Fitting a nanobody to a helix-turn-helix protein

How does a binder grip a surface where oily side chains lie among charged ones and exposed backbone? Covering the oily groups is favorable, but any polar group that loses its water needs a new partner. That is the problem posed by the helices and loops of this target, an HTH cro/C1-type domain-containing protein from a termite gut metagenome.

Target sequence: MKKGKKEIDLYISNVMTKKRLERGWTQTQIALYMGVSVVFINAVQNRNKPDHLNVYHINLLAEIFNCSPREFLPETPILEK

Starting nanobody (VHH): QVQLQESGGGLVQAGGSLRLSCAASGRTSNILAMAWFRQTPGKEREFVAAIAWRNGNTLYADSVKGRLTISRGNAKNTVSLQMNVLKPDDTAVYYCAAEDKSYNPPFSYWGQGTQVTVSS

Backbone model:
């Protein structure tokens, strides 16, 4: 049983982090806007935890950041190491 | 492109209550959140409370939890700050602020501020 985060899920979380930082938002602000806990935001960014942003979260983040949901996905598949 | 107008400040005795209001006008369709900050002379602005527009979730500074309540007003694009059990330490200029979806710095829109003074 894998305990860590898959590479594609980490990629998506990194996009969220980049867009948050570009706006100067704290983790607490993004959690408030999404309606999730700060604990969840921290967990999805932690490579050692299996927590991840799902498709619903990606769609919600696209609305919050006023961008296409496509911006959260890589142009080509990410293979597991 | 968003204008904010605070009201409701004034002088109140310790233990008393006050209700601040803030109305937003202009291009308000992209508002993500509205918030209250406060500032005393010689100090940096301090976050007080915020409310997210989409879901109504609220966030409070630890120093005000249980005493101050942010809510949306009945009028379109308004927020209120109900301030109960006020302390002299709550004396400050209170600013309304707004965060929008555009690619701007956080809380790009600010009101002029309203003075709250709490006497001992």
């Amino acid at each position: 049983m894998k305990k860590g985060k898959k590479e594609i899920d980490l990629y998506i979380s990194n996009v969220m982090t980049k867009k948050r930082l570009e706006r100067g938002w704290t983790q607490t602000q993004i959690a408030l806007y999404m309606g999730v806990s700060v604990v969840f935001i921290n967990a999805v960014q932690n490579r050692n935890k299996p927590d991840h942003l799902n498709v619903y979260h990606i769609n919600l983040l696209a609305e919050i950041f006023n961008c296409s949901p496509r911006e959260f996905l890589p142009e080509t598949p990410i293979l597991e190491k | 492109q968003v204008q904010l107008q605070e009201s409701g400040g004034g002088l109140v005795q310790a233990g008393g209550s006050l209700r601040l209001s803030c109305a937003a006008s202009g291009r308000t369709s992209n508002i993500l959140a509205m918030a209250w900050f406060r500032q005393t002379p010689g100090k940096e602005r301090e976050f007080v409370a915020a409310i997210a527009w989409r879901n109504g979730n609220t966030l409070y500074a630890d120093s005000v939890k249980g005493r101050l309540t942010i809510s949306r007003g009945n009028a379109k694009n308004t927020v209120s700050l109900q301030m109960n059990v006020l302390k002299p330490d709550d004396t400050a200029v209170y600013y309304c602020a707004a965060e929008d979806k555009s690619y701007n710095p956080p809380f790009s829109y600010w009101g002029q501020g309203t003075q709250v003074t709490v006497s001992s």

Every structure and binding outcome here comes from a structure prediction model, and none has been measured. Residues are numbered sequentially along each chain, not by an antibody scheme. Each round mutates the best design so far, called the template, and is judged against it. The first template is the starting nanobody, which the model cannot place on the target with confidence.

Round 1. What happens with P to F at position 105 and F to L at position 107, both in the binder's third binding loop, CDR3?

Result: The variant underperforms in silico. It exchanges a rigid proline for an aromatic residue and removes a ring nearby, but with no reliable pose on either side, contacts cannot explain the decline.

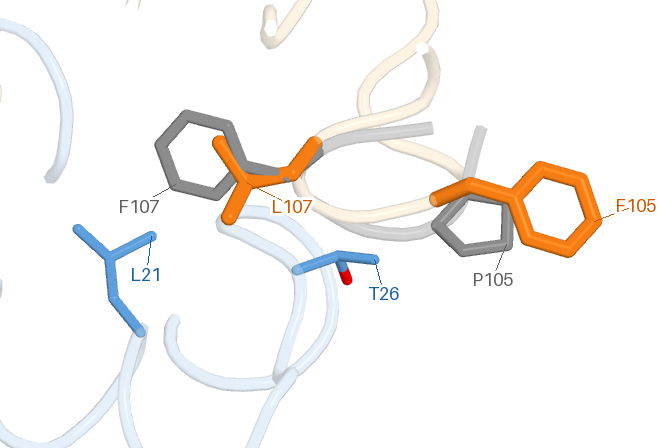
P to F at position 105 and F to L at position 107 near target L21 and T26, with the old binder laid onto the new pose, old side chains gray, new ones orange and target residues blue. Each close-up shows one of several predicted models, with close polar atoms joined by dashes; the text goes by what most predictions agree on, which may be fewer bonds.

Round 2. How does the binder take A to W at position 33, in CDR1, with D to E at position 100, in CDR3?

Result: The pair is predicted to impair binding. One mutation adds considerable bulk and the other lengthens an acidic side chain, and the placement stays uncertain.

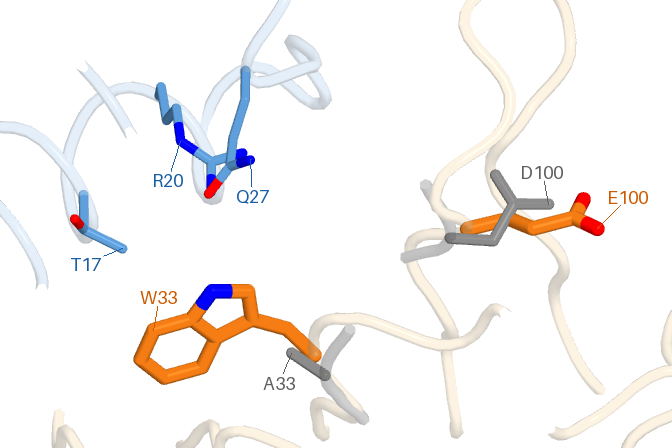
A to W at position 33 and D to E at position 100 near target T17, R20 and Q27, with the old binder laid onto the new pose.

Round 3. What about Y to H at position 103 with P to R at position 106, both in CDR3?

Result: This design ranks worse. A smaller ring and an added positive charge leave the nanobody without a settled position.

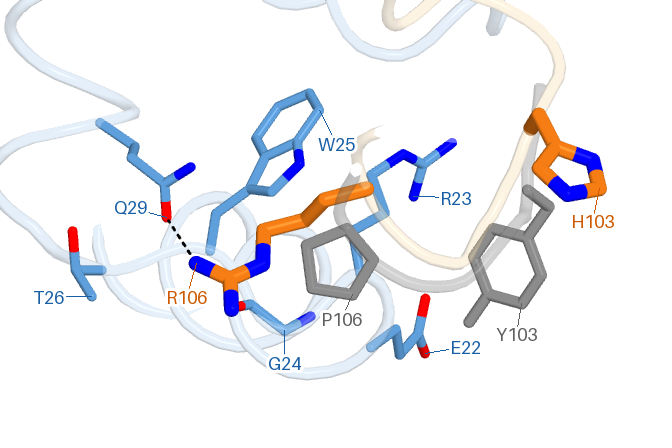
Y to H at position 103 and P to R at position 106, with target E22, R23 and W25.

Round 4. What follows from N to L at position 55, in CDR2, and P to M at position 106, in CDR3?

Result: By the model, binding is less likely. Both new side chains are hydrophobic, yet no dependable interface emerges.

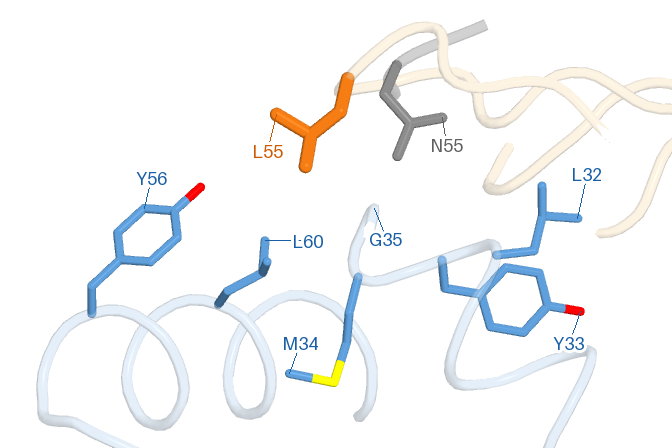
N to L at position 55, with target L32, Y33 and M34.

Round 5. What does R to W at position 54, in CDR2, do alone?

Result: The variant is predicted to bind more weakly. A flexible, positive side chain becomes a broad, neutral ring system, and the pose remains too doubtful to interpret.

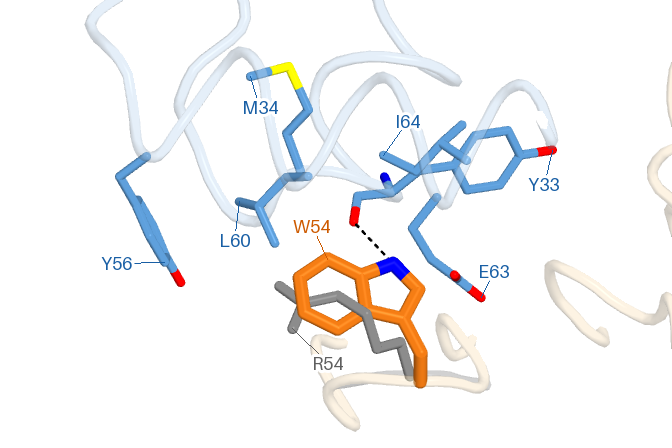
R to W at position 54, with target L60, E63 and I64.

Round 6. How do A to S at position 33, in CDR1, and N to D at position 57, in CDR2, fare?

Result: Together they rank worse. They add a hydroxyl and a negative charge, with no trustworthy contacts to show which matters.

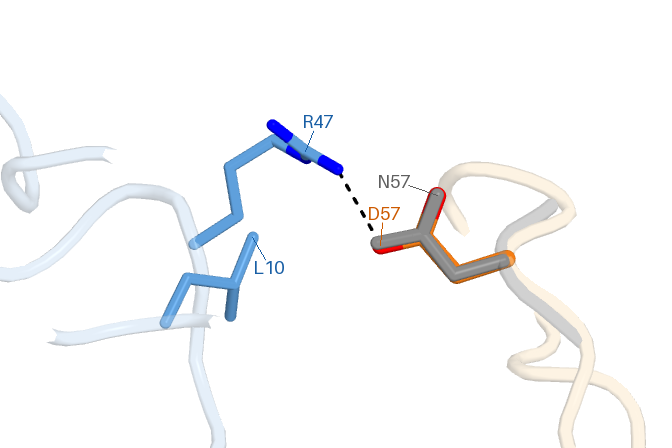
N to D at position 57 near target L10 and R47, with the old binder laid onto the new pose.

Round 7. What comes of L to V at position 59, in CDR2?

Result: The mutation underperforms in silico. Valine is hydrophobic like leucine but shorter, so reach may matter, though there is no firm pose to support that inference.

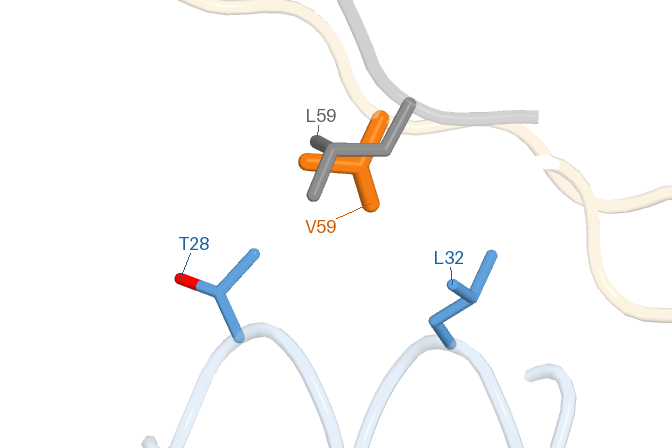
L to V at position 59, with target T28 and L32.

Round 8. What is the effect of E to V at position 99, in CDR3?

Result: The ranking is about the same. Replacing the acid with a nonpolar branch does not settle the pose, and the starting nanobody remains the template.

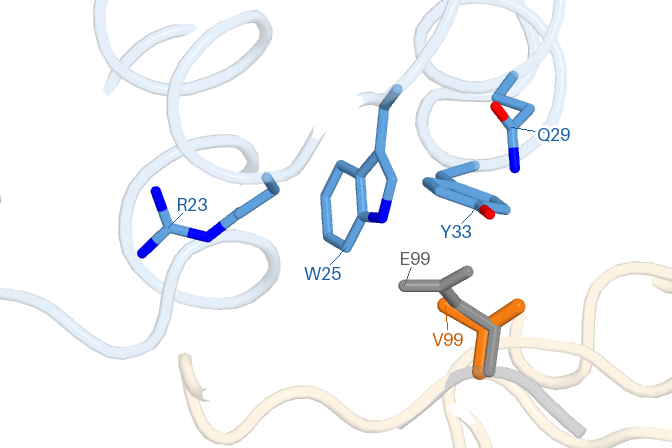
E to V at position 99, with target W25, Q29 and Y33.

Round 9. What about W to L at position 53, in CDR2, with K to R at position 101, in CDR3?

Result: The pair is predicted to improve binding, and both mutations enter the template. A credible pose now appears. Binder R101 hydrogen bonds through its backbone to target R23, forms another hydrogen bond to the backbone of target E63, and lies against target E63, I64 and N66. Arginine's flat tip offers more hydrogen-bond donors than lysine's, which may suit this end of a helix. Binder L53 makes no consistent contact, but removing the bulky tryptophan could also help, so the credit cannot be assigned.

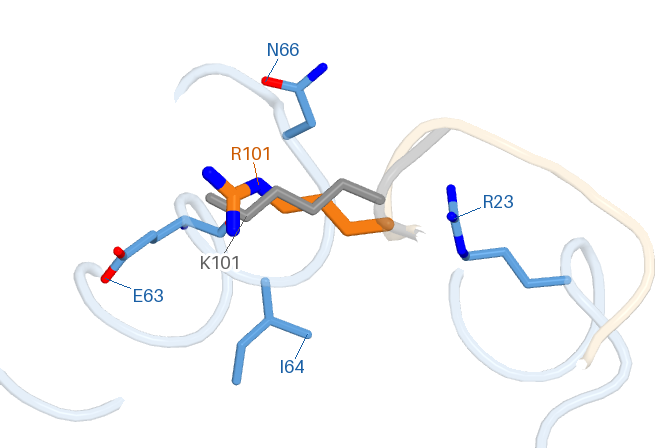
K to R at position 101, with target R23, E63, I64 and N66.

Round 10. How does CDR2 respond to A to S at position 52 and N to R at position 57?

Result: The variant outperforms the template in silico and replaces it. Binder S52 rests against target L32, as the alanine did. Binder N57 also lay on that leucine, whereas the longer R57 reaches target G35 and hydrogen bonds to its backbone, which a loop glycine leaves accessible. Elsewhere, binder N55 gains a hydrogen bond to the backbone of target L32, and binder E99 gains one to target Y33. The pair may therefore help seat the wider interface.

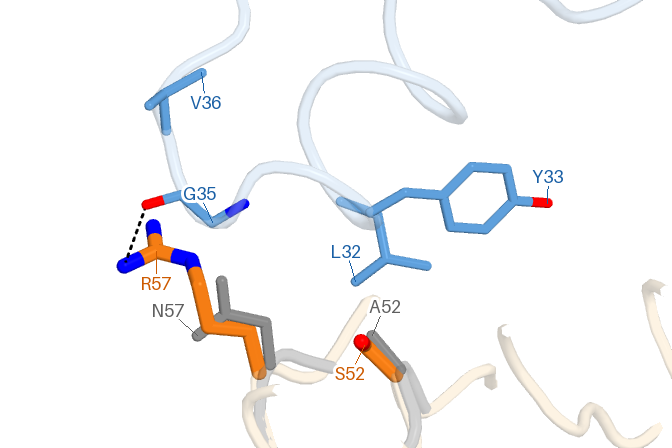
A to S at position 52 and N to R at position 57, with target L32, Y33, G35 and V36.

Round 11. What does T to F at position 58, in CDR2, bring?

Result: Predicted binding is essentially unchanged, and the template keeps its threonine. Both residues only graze target L32, so the added ring seems to find little to cover.

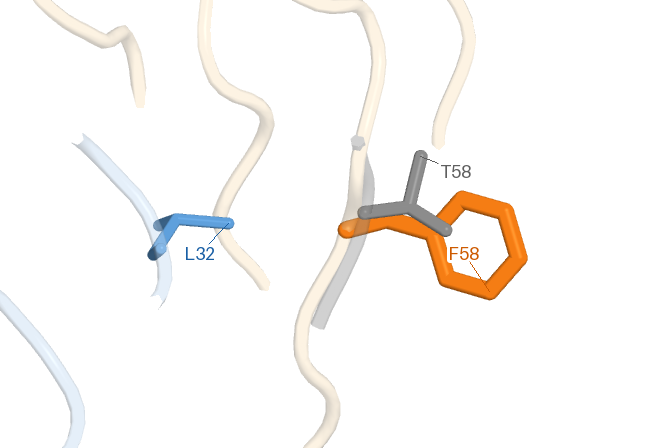
T to F at position 58, with target L32.

Round 12. What happens with L to N at position 32, in the binder's CDR1, and Y to L at position 103, in CDR3?

Result: The design ranks far worse and can no longer be placed reliably. In the template, binder L32 nestles against target W25, Y33 and I64, while binder Y103 just brushes target R23. Polar asparagine is plausibly a poor match for that hydrophobic patch, although the loss of the tyrosine may contribute.

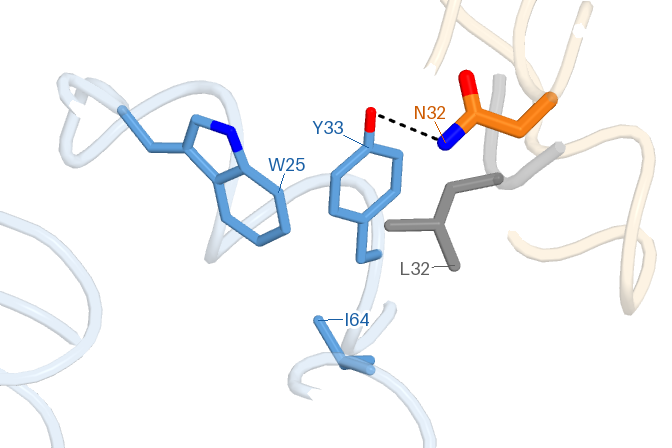
L to N at binder position 32, with target W25, Y33 and I64.

Round 13. How about L to M at position 32, in CDR1, with R to I at position 54, in CDR2?

Result: This variant is far less likely to bind, by the model, and its pose becomes uncertain. Methionine stays hydrophobic but changes the shape offered to target W25, Y33 and I64. Binder R54 lies against target L60 and forms a salt bridge with target E63, a charge pairing that isoleucine cannot supply. Either mutation, or both, could be responsible.

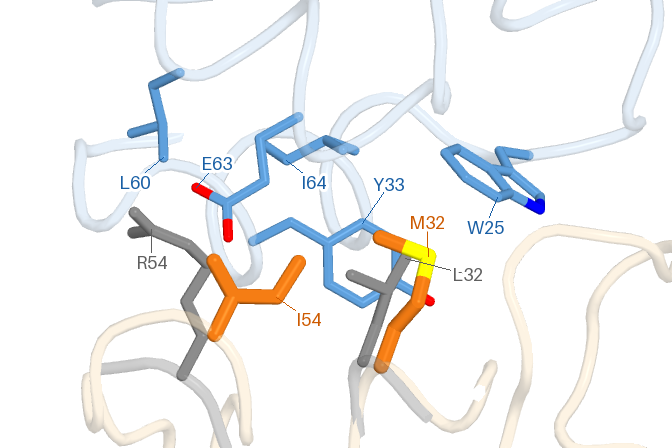
L to M at binder position 32 and R to I at position 54, with target W25, Y33, L60 and E63.

Round 14. What do N to D at position 104 and F to V at position 107 do in CDR3?

Result: Binding is predicted to be much weaker, with no dependable pose. In the template, binder N104 only skims target R23, and binder F107 only skims target Q29 and Y33. Such light contacts do not explain so large a drop. The phenylalanine might instead support the loop's own shape.

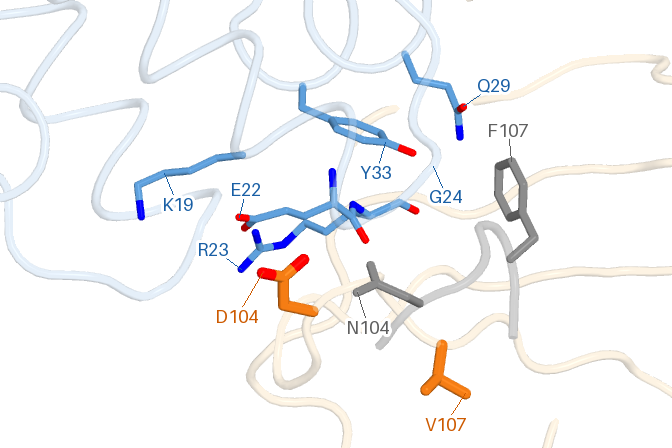
N to D at position 104 and F to V at position 107 near target R23, Q29 and Y33, with the variant laid onto the earlier pose.

Round 15. What follows from P to S at position 105, in CDR3?

Result: The variant ranks far better and becomes the template. Serine, like the proline, hardly meets target R23, so the contact changes lie with its neighbors. Binder Y103 gains a hydrogen bond from its backbone to target R23, while binder P106 gives up its contacts with target G24 and W25. Proline restricts the backbone, and serine probably lets the loop settle differently. Removing proline is no guarantee, however: phenylalanine here was part of the pair that ranked worse in round 1.

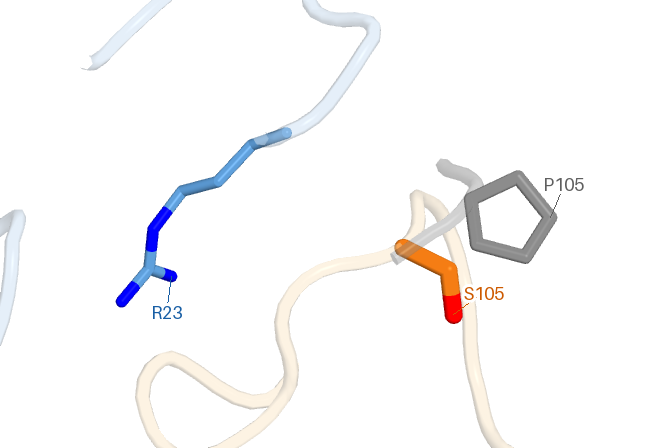
P to S at position 105, with target R23.

Round 16. How does L to G at position 59, in CDR2, fare?

Result: It is predicted to impair binding. Binder L59 covers target T28 and L32, whereas glycine scarcely reaches that leucine. Binder L32 also loses its contact with target Y33. Together with the valine of round 7, this suggests that position 59 needs a hydrophobic side chain of sufficient length.

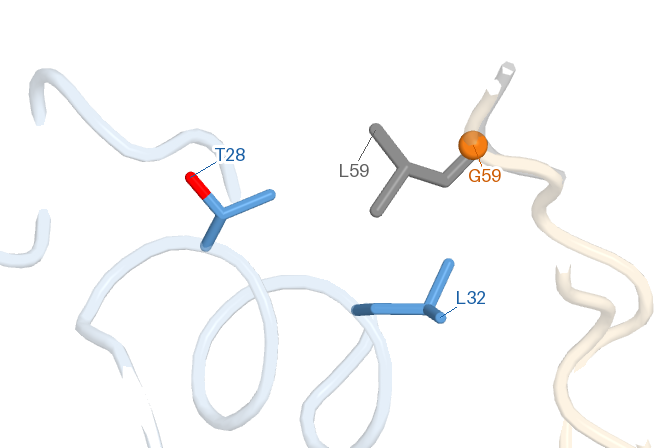
L to G at position 59, with target T28 and L32.

Round 17. What comes of R to E at position 57, in CDR2, with S to T at position 105, in CDR3?

Result: The pair underperforms in silico by a wide margin. In this template, binder R57 lies along target G35 and V36, while E57 makes only glancing contact with target L32 and G35. Binder T105 grazes target R23 just as serine does. The lost packing and reversed charge make position 57 the likelier cause, but threonine's branch could also disturb CDR3.

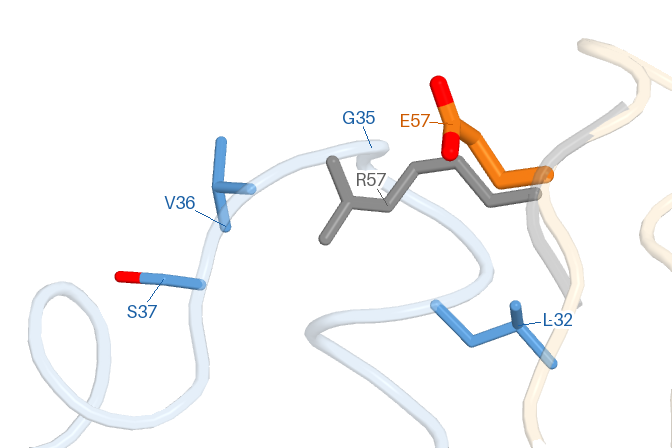
R to E at position 57, with target L32, G35, V36 and S37.

Round 18. What about A to L at position 33, in CDR1, with N to G at position 104, in CDR3?

Result: The model rates binding as much less likely and no longer finds a convincing pose. Binder A33 sits against target Y33, where leucine may be too large. Binder N104 only brushes target E22 and R23, but glycine could loosen the loop, and the two effects cannot be separated.

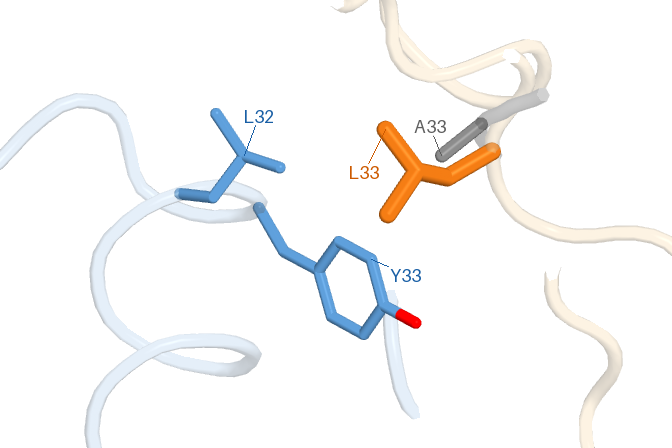
A to L at binder position 33, with target L32 and Y33.

The best design overall is the template from round 15. It carries A to S at position 52, W to L at position 53, N to R at position 57, K to R at position 101 and P to S at position 105. It ranks far better than the start, and its predicted interface is moderately confident.

Final sequence: QVQLQESGGGLVQAGGSLRLSCAASGRTSNILAMAWFRQTPGKEREFVAAISLRNGRTLYADSVKGRLTISRGNAKNTVSLQMNVLKPDDTAVYYCAAEDRSYNSPFSYWGQGTQVTVSS

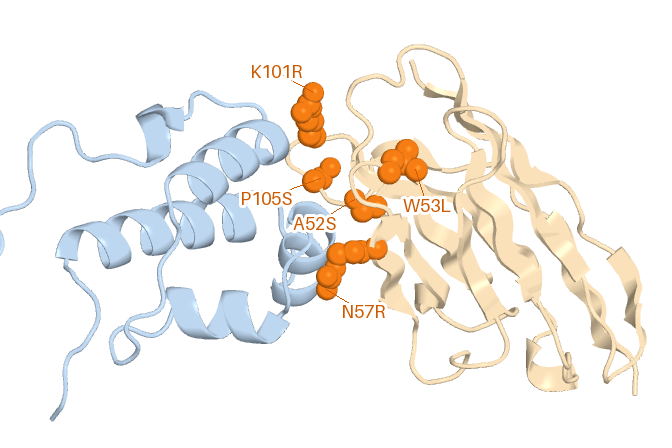
The whole final complex, with the target pale blue, the binder pale orange and side chains that differ from the start as orange spheres.

What, then, does this target want from a binder? The predictions favor closely fitted nonpolar contacts: binder L32 against target W25, Y33 and I64, a small binder A33 against target Y33, and binder L59 across target T28 and L32. A small residue at binder position 52 also fits against target L32.

Around these, they favor well-placed polar partners. Binder R54 pairs with target E63, binder R57 stretches over target G35 and V36, and binder R101 links target R23 and E63. Binder N55 hydrogen bonds to the backbone of target L32 and Y33. Serine at position 105 appears to let the backbone of binder Y103 engage target R23. Binder E99 hydrogen bonds to target W25, Q29 and Y33, though its importance is uncertain, since valine made little difference before a pose had formed.

The predictions argue against shortening binder L59 or putting tryptophan in place of R54. With less certainty, because the mutations came in pairs, they also disfavor replacing binder L32, A33, P106 or F107, or placing an acid at position 57.